# Substitutions in a minibinder against a DUF1036 protein

Our target is a DUF1036 domain-containing protein from Hyphomicrobiales.

Target sequence: MALVSGLALAGLVGLPAPAMADLRLCNTTSGRVGVAIGYLDGPVWVTEGWFNLKPGRCETIIRGQLNSRFFYLHAVDYDRGGDWSGTNILCVRDTEFSIRGPLDCYARGFERAGFIEIDTGQQSDWTVELGDGGLVTSRP

Starting binder: GSSEEEERYFKKVARLAKEEGDYEGAYEALKEIKSSYMRSKVLKRVLEALSPEERKEFLELQEKMRQ

Predicted starting complex, target first:
Amino acid sequence: MALVSGLALAGLVGLPAPAMADLRLCNTTSGRVGVAIGYLDGPVWVTEGWFNLKPGRCETIIRGQLNSRFFYLHAVDYDRGGDWSGTNILCVRDTEFSIRGPLDCYARGFERAGFIEIDTGQQSDWTVELGDGGLVTSRP
Amino acid sequence: GSSEEEERYFKKVARLAKEEGDYEGAYEALKEIKSSYMRSKVLKRVLEALSPEERKEFLELQEKMRQ
Repeated sequence: MALVSGLALAGLVGLPAPAMADLRLCNTTSGRVGVAIGYLDGPVWVTEGWFNLKPGRCETIIRGQLNSRFFYLHAVDYDRGGDWSGTNILCVRDTEFSIRGPLDCYARGFERAGFIEIDTGQQSDWTVELGDGGLVTSRP
Repeated sequence: GSSEEEERYFKKVARLAKEEGDYEGAYEALKEIKSSYMRSKVLKRVLEALSPEERKEFLELQEKMRQ
């Protein structure tokens, strides 16, 4: 007599675990650079900054909340007036911040900045390099 | 920072750099801005108001004065 007991566990199919990304940011320029990042925390956009990078230095940003394929980056060159900007408008402010939500930046006393979309390909480690002339390159 | 504060700094630095050719004075005025982000926004706007040759000279002075 064959028993059909295996079907009792069919409802326990696990969902994929969110991917974790260790983000490393490298400043390959001769200027001091400030970086803001943007990501989704569930349904809510979040921006955080400023991560300050000395000339030629890298910093590792470990965010459990960076558990999606995409994150967003905006940066400014404090010494030479350059920037790294994209088309995704999110909120920032003058001092260090963690801002929830992308709307009504000015009404909330914040500034607007254009962020570049970075595709990590769902890798566990990702490096973004900021170079002269607004150059952005990224790799595992 | 407020947009009024940023605008006041921009006008001061642009006058010194563009209208008066006083690059050292413009550098010192930029240094008065305590927020690094606001300073970078003012610097960017000032550079956009300068010619390519003026930008090169101004940035060279800034690098020299940082040392």

All structures and binding effects here are computed estimates that only experiments could confirm.

## S40E

We begin with the binder's S40, which rests against target V76 and Y78, and make it glutamate. This variant is predicted to bind far less tightly than the starting design, our first baseline. No reliable bound arrangement emerges, perhaps because a charge is costly beside those largely nonpolar side chains.

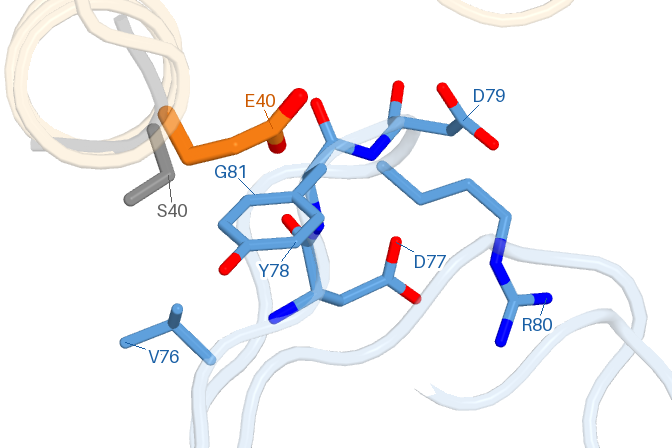
S40E laid onto the baseline's pose near target V76 and Y78, with the old side chain gray, the new one orange and target residues blue. Only one of the repeated predictions is pictured each time, with dashes for its possible hydrogen bonds; only those that persist from model to model count as bonds in the text.

## Y37H

On the same helix, the binder's third, Y37 nestles against target W50, V76, V92 and D94. The Y37H variant is expected to bind far less avidly than the baseline. Its placement is uncertain, but the smaller, more polar histidine may cover this patch poorly.

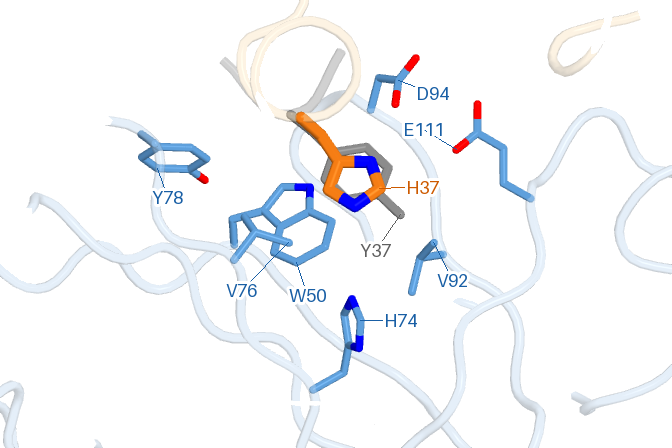
Y37H beside target W50, V76, V92 and D94.

## Y37E+R66M

Now that tyrosine becomes glutamate, while binder R66, which meets target D79 from helix 4, becomes methionine. Applied to the baseline, the pair is predicted to disfavor binding. We get no dependable pose. Losing the ring or the positive charge could each matter, and we cannot separate them here.

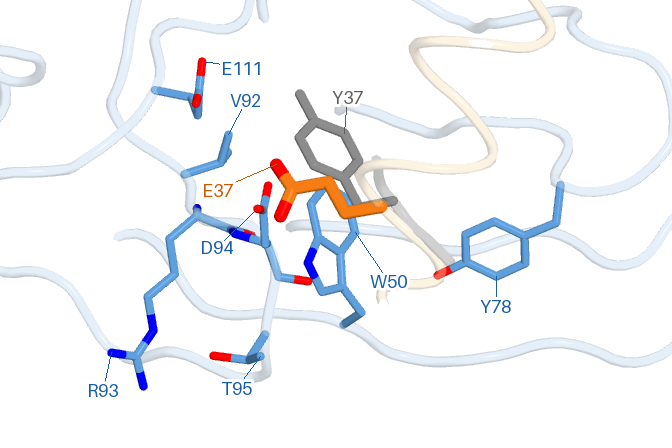
Y37E laid onto the baseline's pose near target W50, V92 and D94.

## E6K

In binder helix 1, E6 lies near another negative charge, target E111. The model suggests that E6K leaves affinity higher than before. K6 forms a salt bridge with E111, while binder K41 switches from E111 to target D83. Turning repulsion into attraction is the likely benefit, and this becomes our baseline.

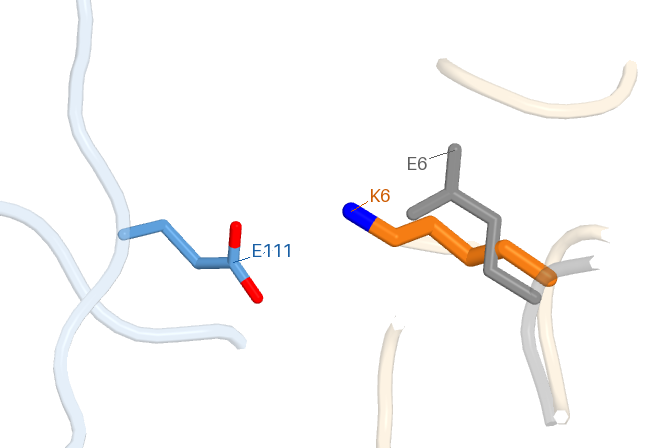
E6K beside target E111.

## R66S

In this baseline, binder R66 both touches target D79 and forms a salt bridge with it. With R66S introduced, predicted affinity falls. Serine makes no lasting contact, presumably because it lacks arginine's reach and charge, so we keep R66.

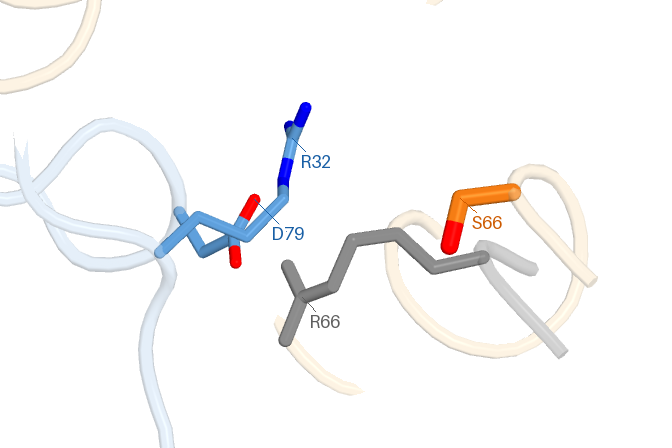
R66S with target R32 and D79.

## S40F

We return to binder S40, still against target V76 and Y78, and try phenylalanine. This variant is predicted to bind more tightly than the baseline. The ring keeps both neighbors and adds target G81 and D83. Binder K41 loses its bridge to D83, and binder K44 its contact with G81, but the broader packing apparently outweighs that. We carry F40 forward.

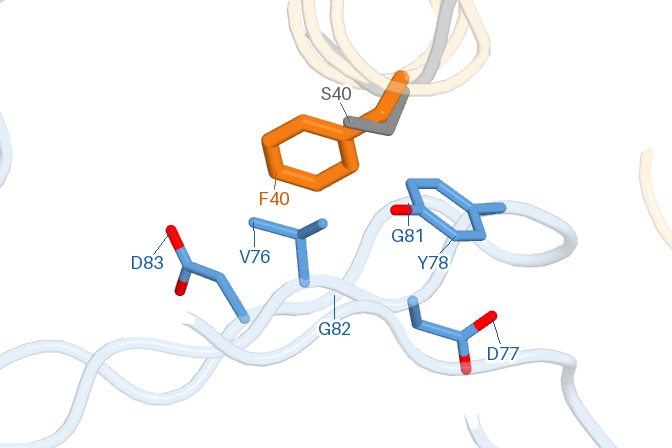
S40F among target V76, Y78, G81 and D83.

## R66S with F40 in place

Binder R66 still pairs with target D79, and again we substitute serine. The variant is predicted to bind less avidly than the baseline. S66 has no stable partner. Binder Q62 gains a hydrogen bond to the D79 backbone, which seems too little to replace the salt bridge.

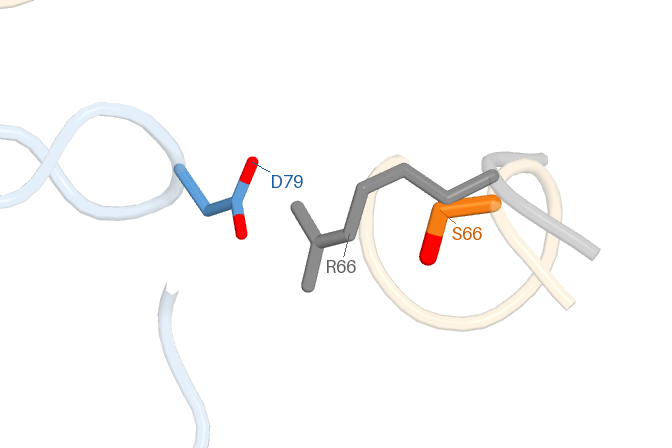
R66S beside target D79.

## F40L

Next, leucine replaces binder F40, which covers target V76, Y78, G81 and D83. Applied to the baseline, F40L is predicted to strongly disfavor binding. The binder cannot be placed with confidence. Since leucine is also hydrophobic, the ring's flat shape may be what counts.

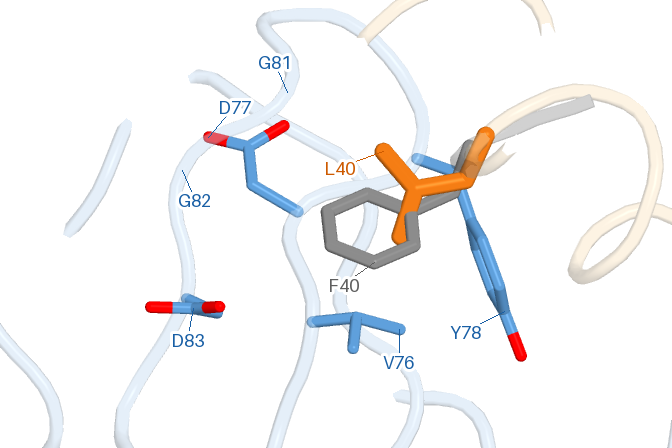
F40L with target V76, Y78, G81 and D83.

## S36E

Binder S36, early in helix 3, leans on target Y78. The model suggests that S36E raises affinity. Glutamate keeps that contact and adds a salt bridge to target R32, the probable source of the gain. E36 joins the baseline.

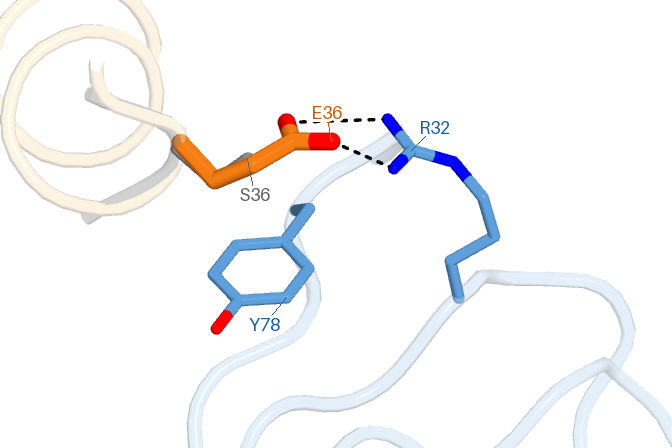
S36E beside target R32 and Y78.

## F40S

Binder F40 now lies against target V76, Y78 and G81, and we turn it back into serine. With F40S introduced, computed affinity drops. Of those three neighbors, serine retains only Y78. Binder S35, K41 and K44 pick up target D94, D83 and G81, respectively, apparently without making up for the ring.

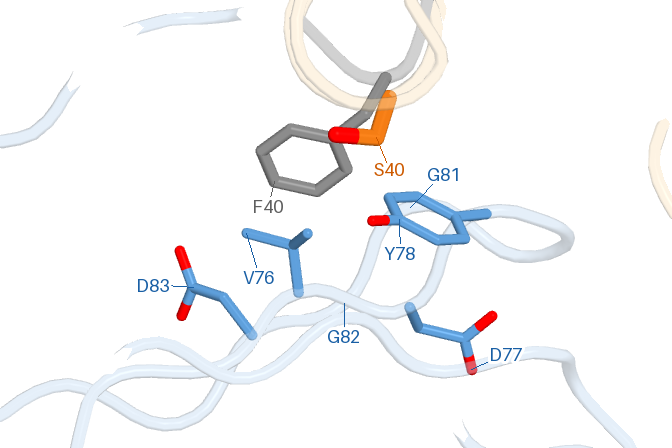
F40S near target V76, Y78 and G81.

## L43V

A helical turn along, binder L43 touches target R80 and G81. The L43V variant is predicted to bind less tightly than the baseline. Valine only grazes target D79, R80 and G81, so it is probably too short to pack there.

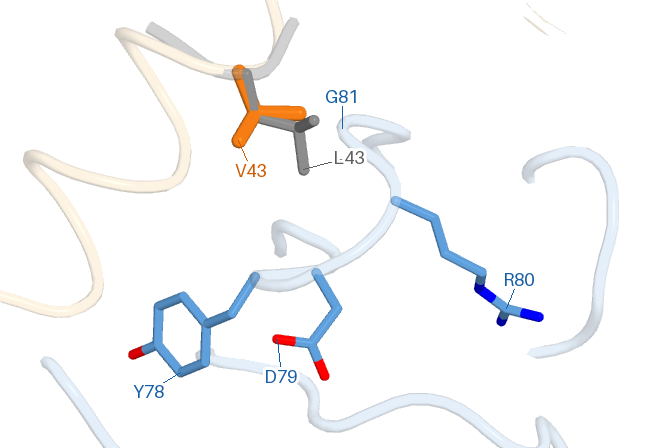
L43V facing target D79, R80 and G81.

## Y37T

What about threonine in place of binder Y37, against target W50, V76, V92 and D94? This variant is expected to bind far less avidly than the baseline. T37 touches D94 and hydrogen-bonds to its backbone, and binder K41 gains a salt bridge to D94. But the contacts with W50, V76 and V92 vanish, suggesting that these polar gains cannot replace hydrophobic packing.

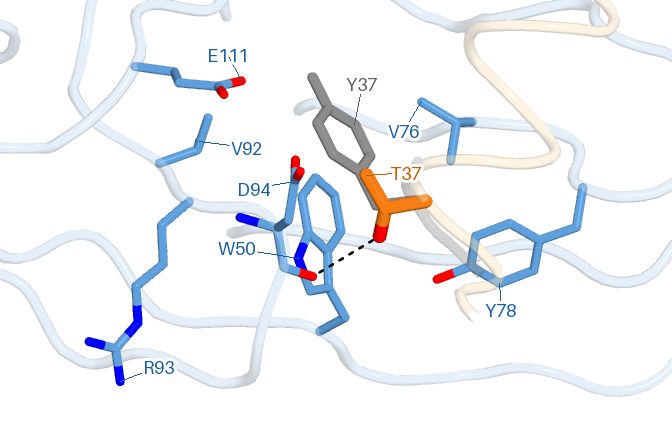
Y37T with target W50, V76, V92 and D94.

## M38A+F40Y

Here binder M38, resting on target D94, becomes alanine, and binder F40, on target V76, Y78 and G81, becomes tyrosine. Together, the substitutions are predicted to favor binding. A38 hardly reaches D94, while Y40 keeps the ring's contacts and adds target D77. That extra packing may help, but neither substitution is tested alone. Both enter the baseline.

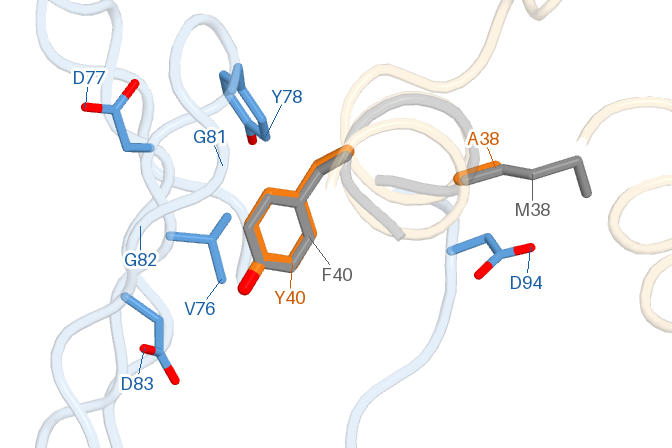
M38A+F40Y with target V76, D77, Y78, G81 and D94.

## L43Y

Binder L43 now rests on just target R80. The model suggests that L43Y leaves affinity lower than before. Yet tyrosine touches target D79, R80 and G81 and hydrogen-bonds to the D79 backbone. Binder Y40 and Q62 also gain hydrogen bonds to the target backbone, at G82 and D79. Binder L59 does lose its contact with R80, but the contacts do not readily explain this result.

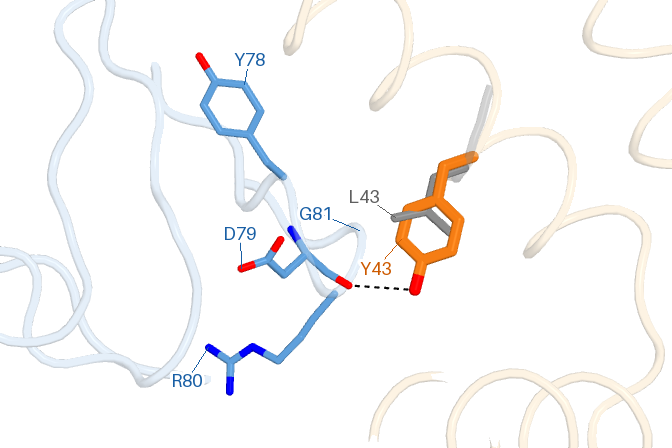
L43Y facing target D79, R80 and G81.

## K41R

Binder K41 forms a salt bridge with target E111 in the current baseline. With K41R introduced, predicted affinity holds about steady. Arginine makes the same bridge, so either positive side chain seems to serve. We stay with lysine.

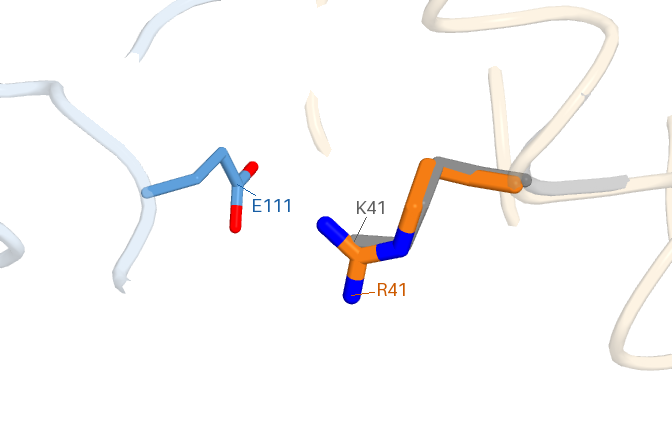
K41R beside target E111.

## Y40S+Q62M

Serine now replaces binder Y40, which spans target V76, D77, Y78 and G81, and methionine replaces binder Q62, which brushes target D79. This variant is predicted to bind less tightly than the baseline. S40 keeps only V76 and Y78, M62 still just brushes D79, and binder K41 loses its bridge to target E111. Ring loss would fit what we saw with F40S, though this pair does not isolate it.

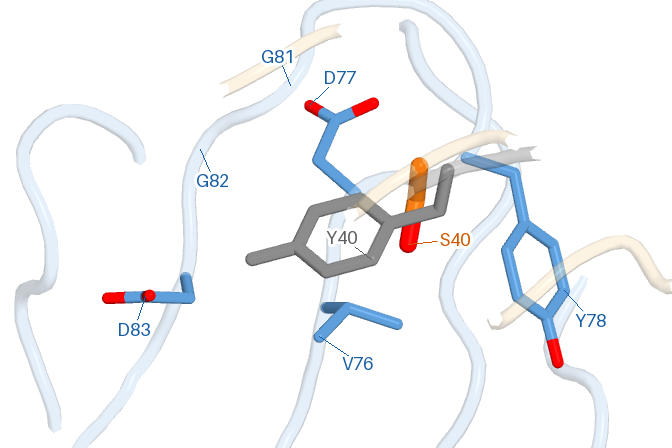
Y40S near target V76, D77, Y78 and G81.

## S2A

Near the binder's amino terminus, S2 has no persistent contact with the target. The S2A variant is expected to bind about as well as the baseline. Alanine only skims target D94, probably too lightly to matter, and we keep serine.

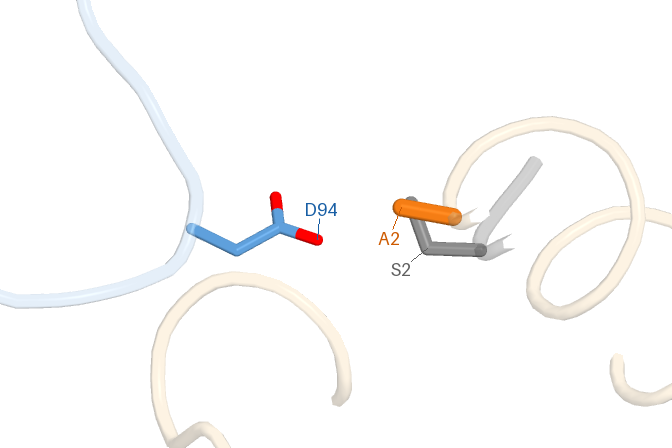
S2A near target D94.

## Y40V

We put valine in place of binder Y40, which lies across target V76, D77, Y78 and G81. Applied to the baseline, Y40V is predicted to disfavor binding. Valine loses D77 but keeps the others, while binder S35 and K44 gain contacts with target D94 and G81, respectively. A short, branched side chain probably covers this surface less well than a ring.

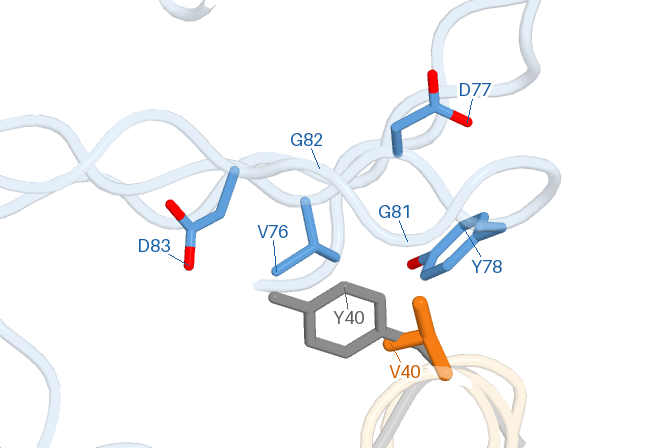
Y40V among target V76, D77, Y78 and G81.

## E6K+S36E+M38A+S40Y

Our best design carries E6K+S36E+M38A, plus the tyrosine reached through S40F and then F40Y. It is predicted to bind far better than the start, with a confidently modelled interface.

Final binder: GSSEEKERYFKKVARLAKEEGDYEGAYEALKEIKSEYARYKVLKRVLEALSPEERKEFLELQEKMRQ

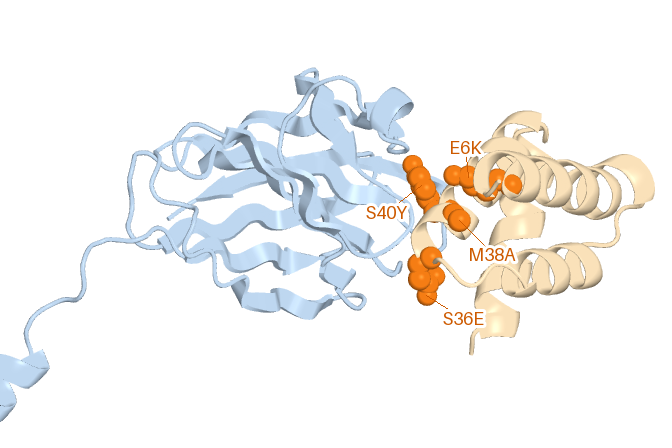
The final complex, with the target pale blue, the binder pale orange and the side chains changed by E6K+S36E+M38A+S40Y as orange spheres.

So what does this target want? The predictions favor two aromatic side chains on binder helix 3: tyrosine at 37, against target W50, V76, V92 and D94, and tyrosine or phenylalanine at 40, across target V76, Y78 and G81. Nearby, they favor leucine at binder position 43, which joins binder L59 against target R80.

Around that core, they favor complementary charges. Binder K6 pairs with target D94 and E111, binder E36 with target R32, and binder R66 with target D79. Lysine or arginine serves at binder position 41, facing E111. Binder K44 also bridges to target D83, though its contribution is untested.

On the binder, the predictions argue against small or acidic replacements at 37, glutamate, serine, leucine or valine at 40, valine or tyrosine at 43, an acid at 6, and shortening R66 to serine.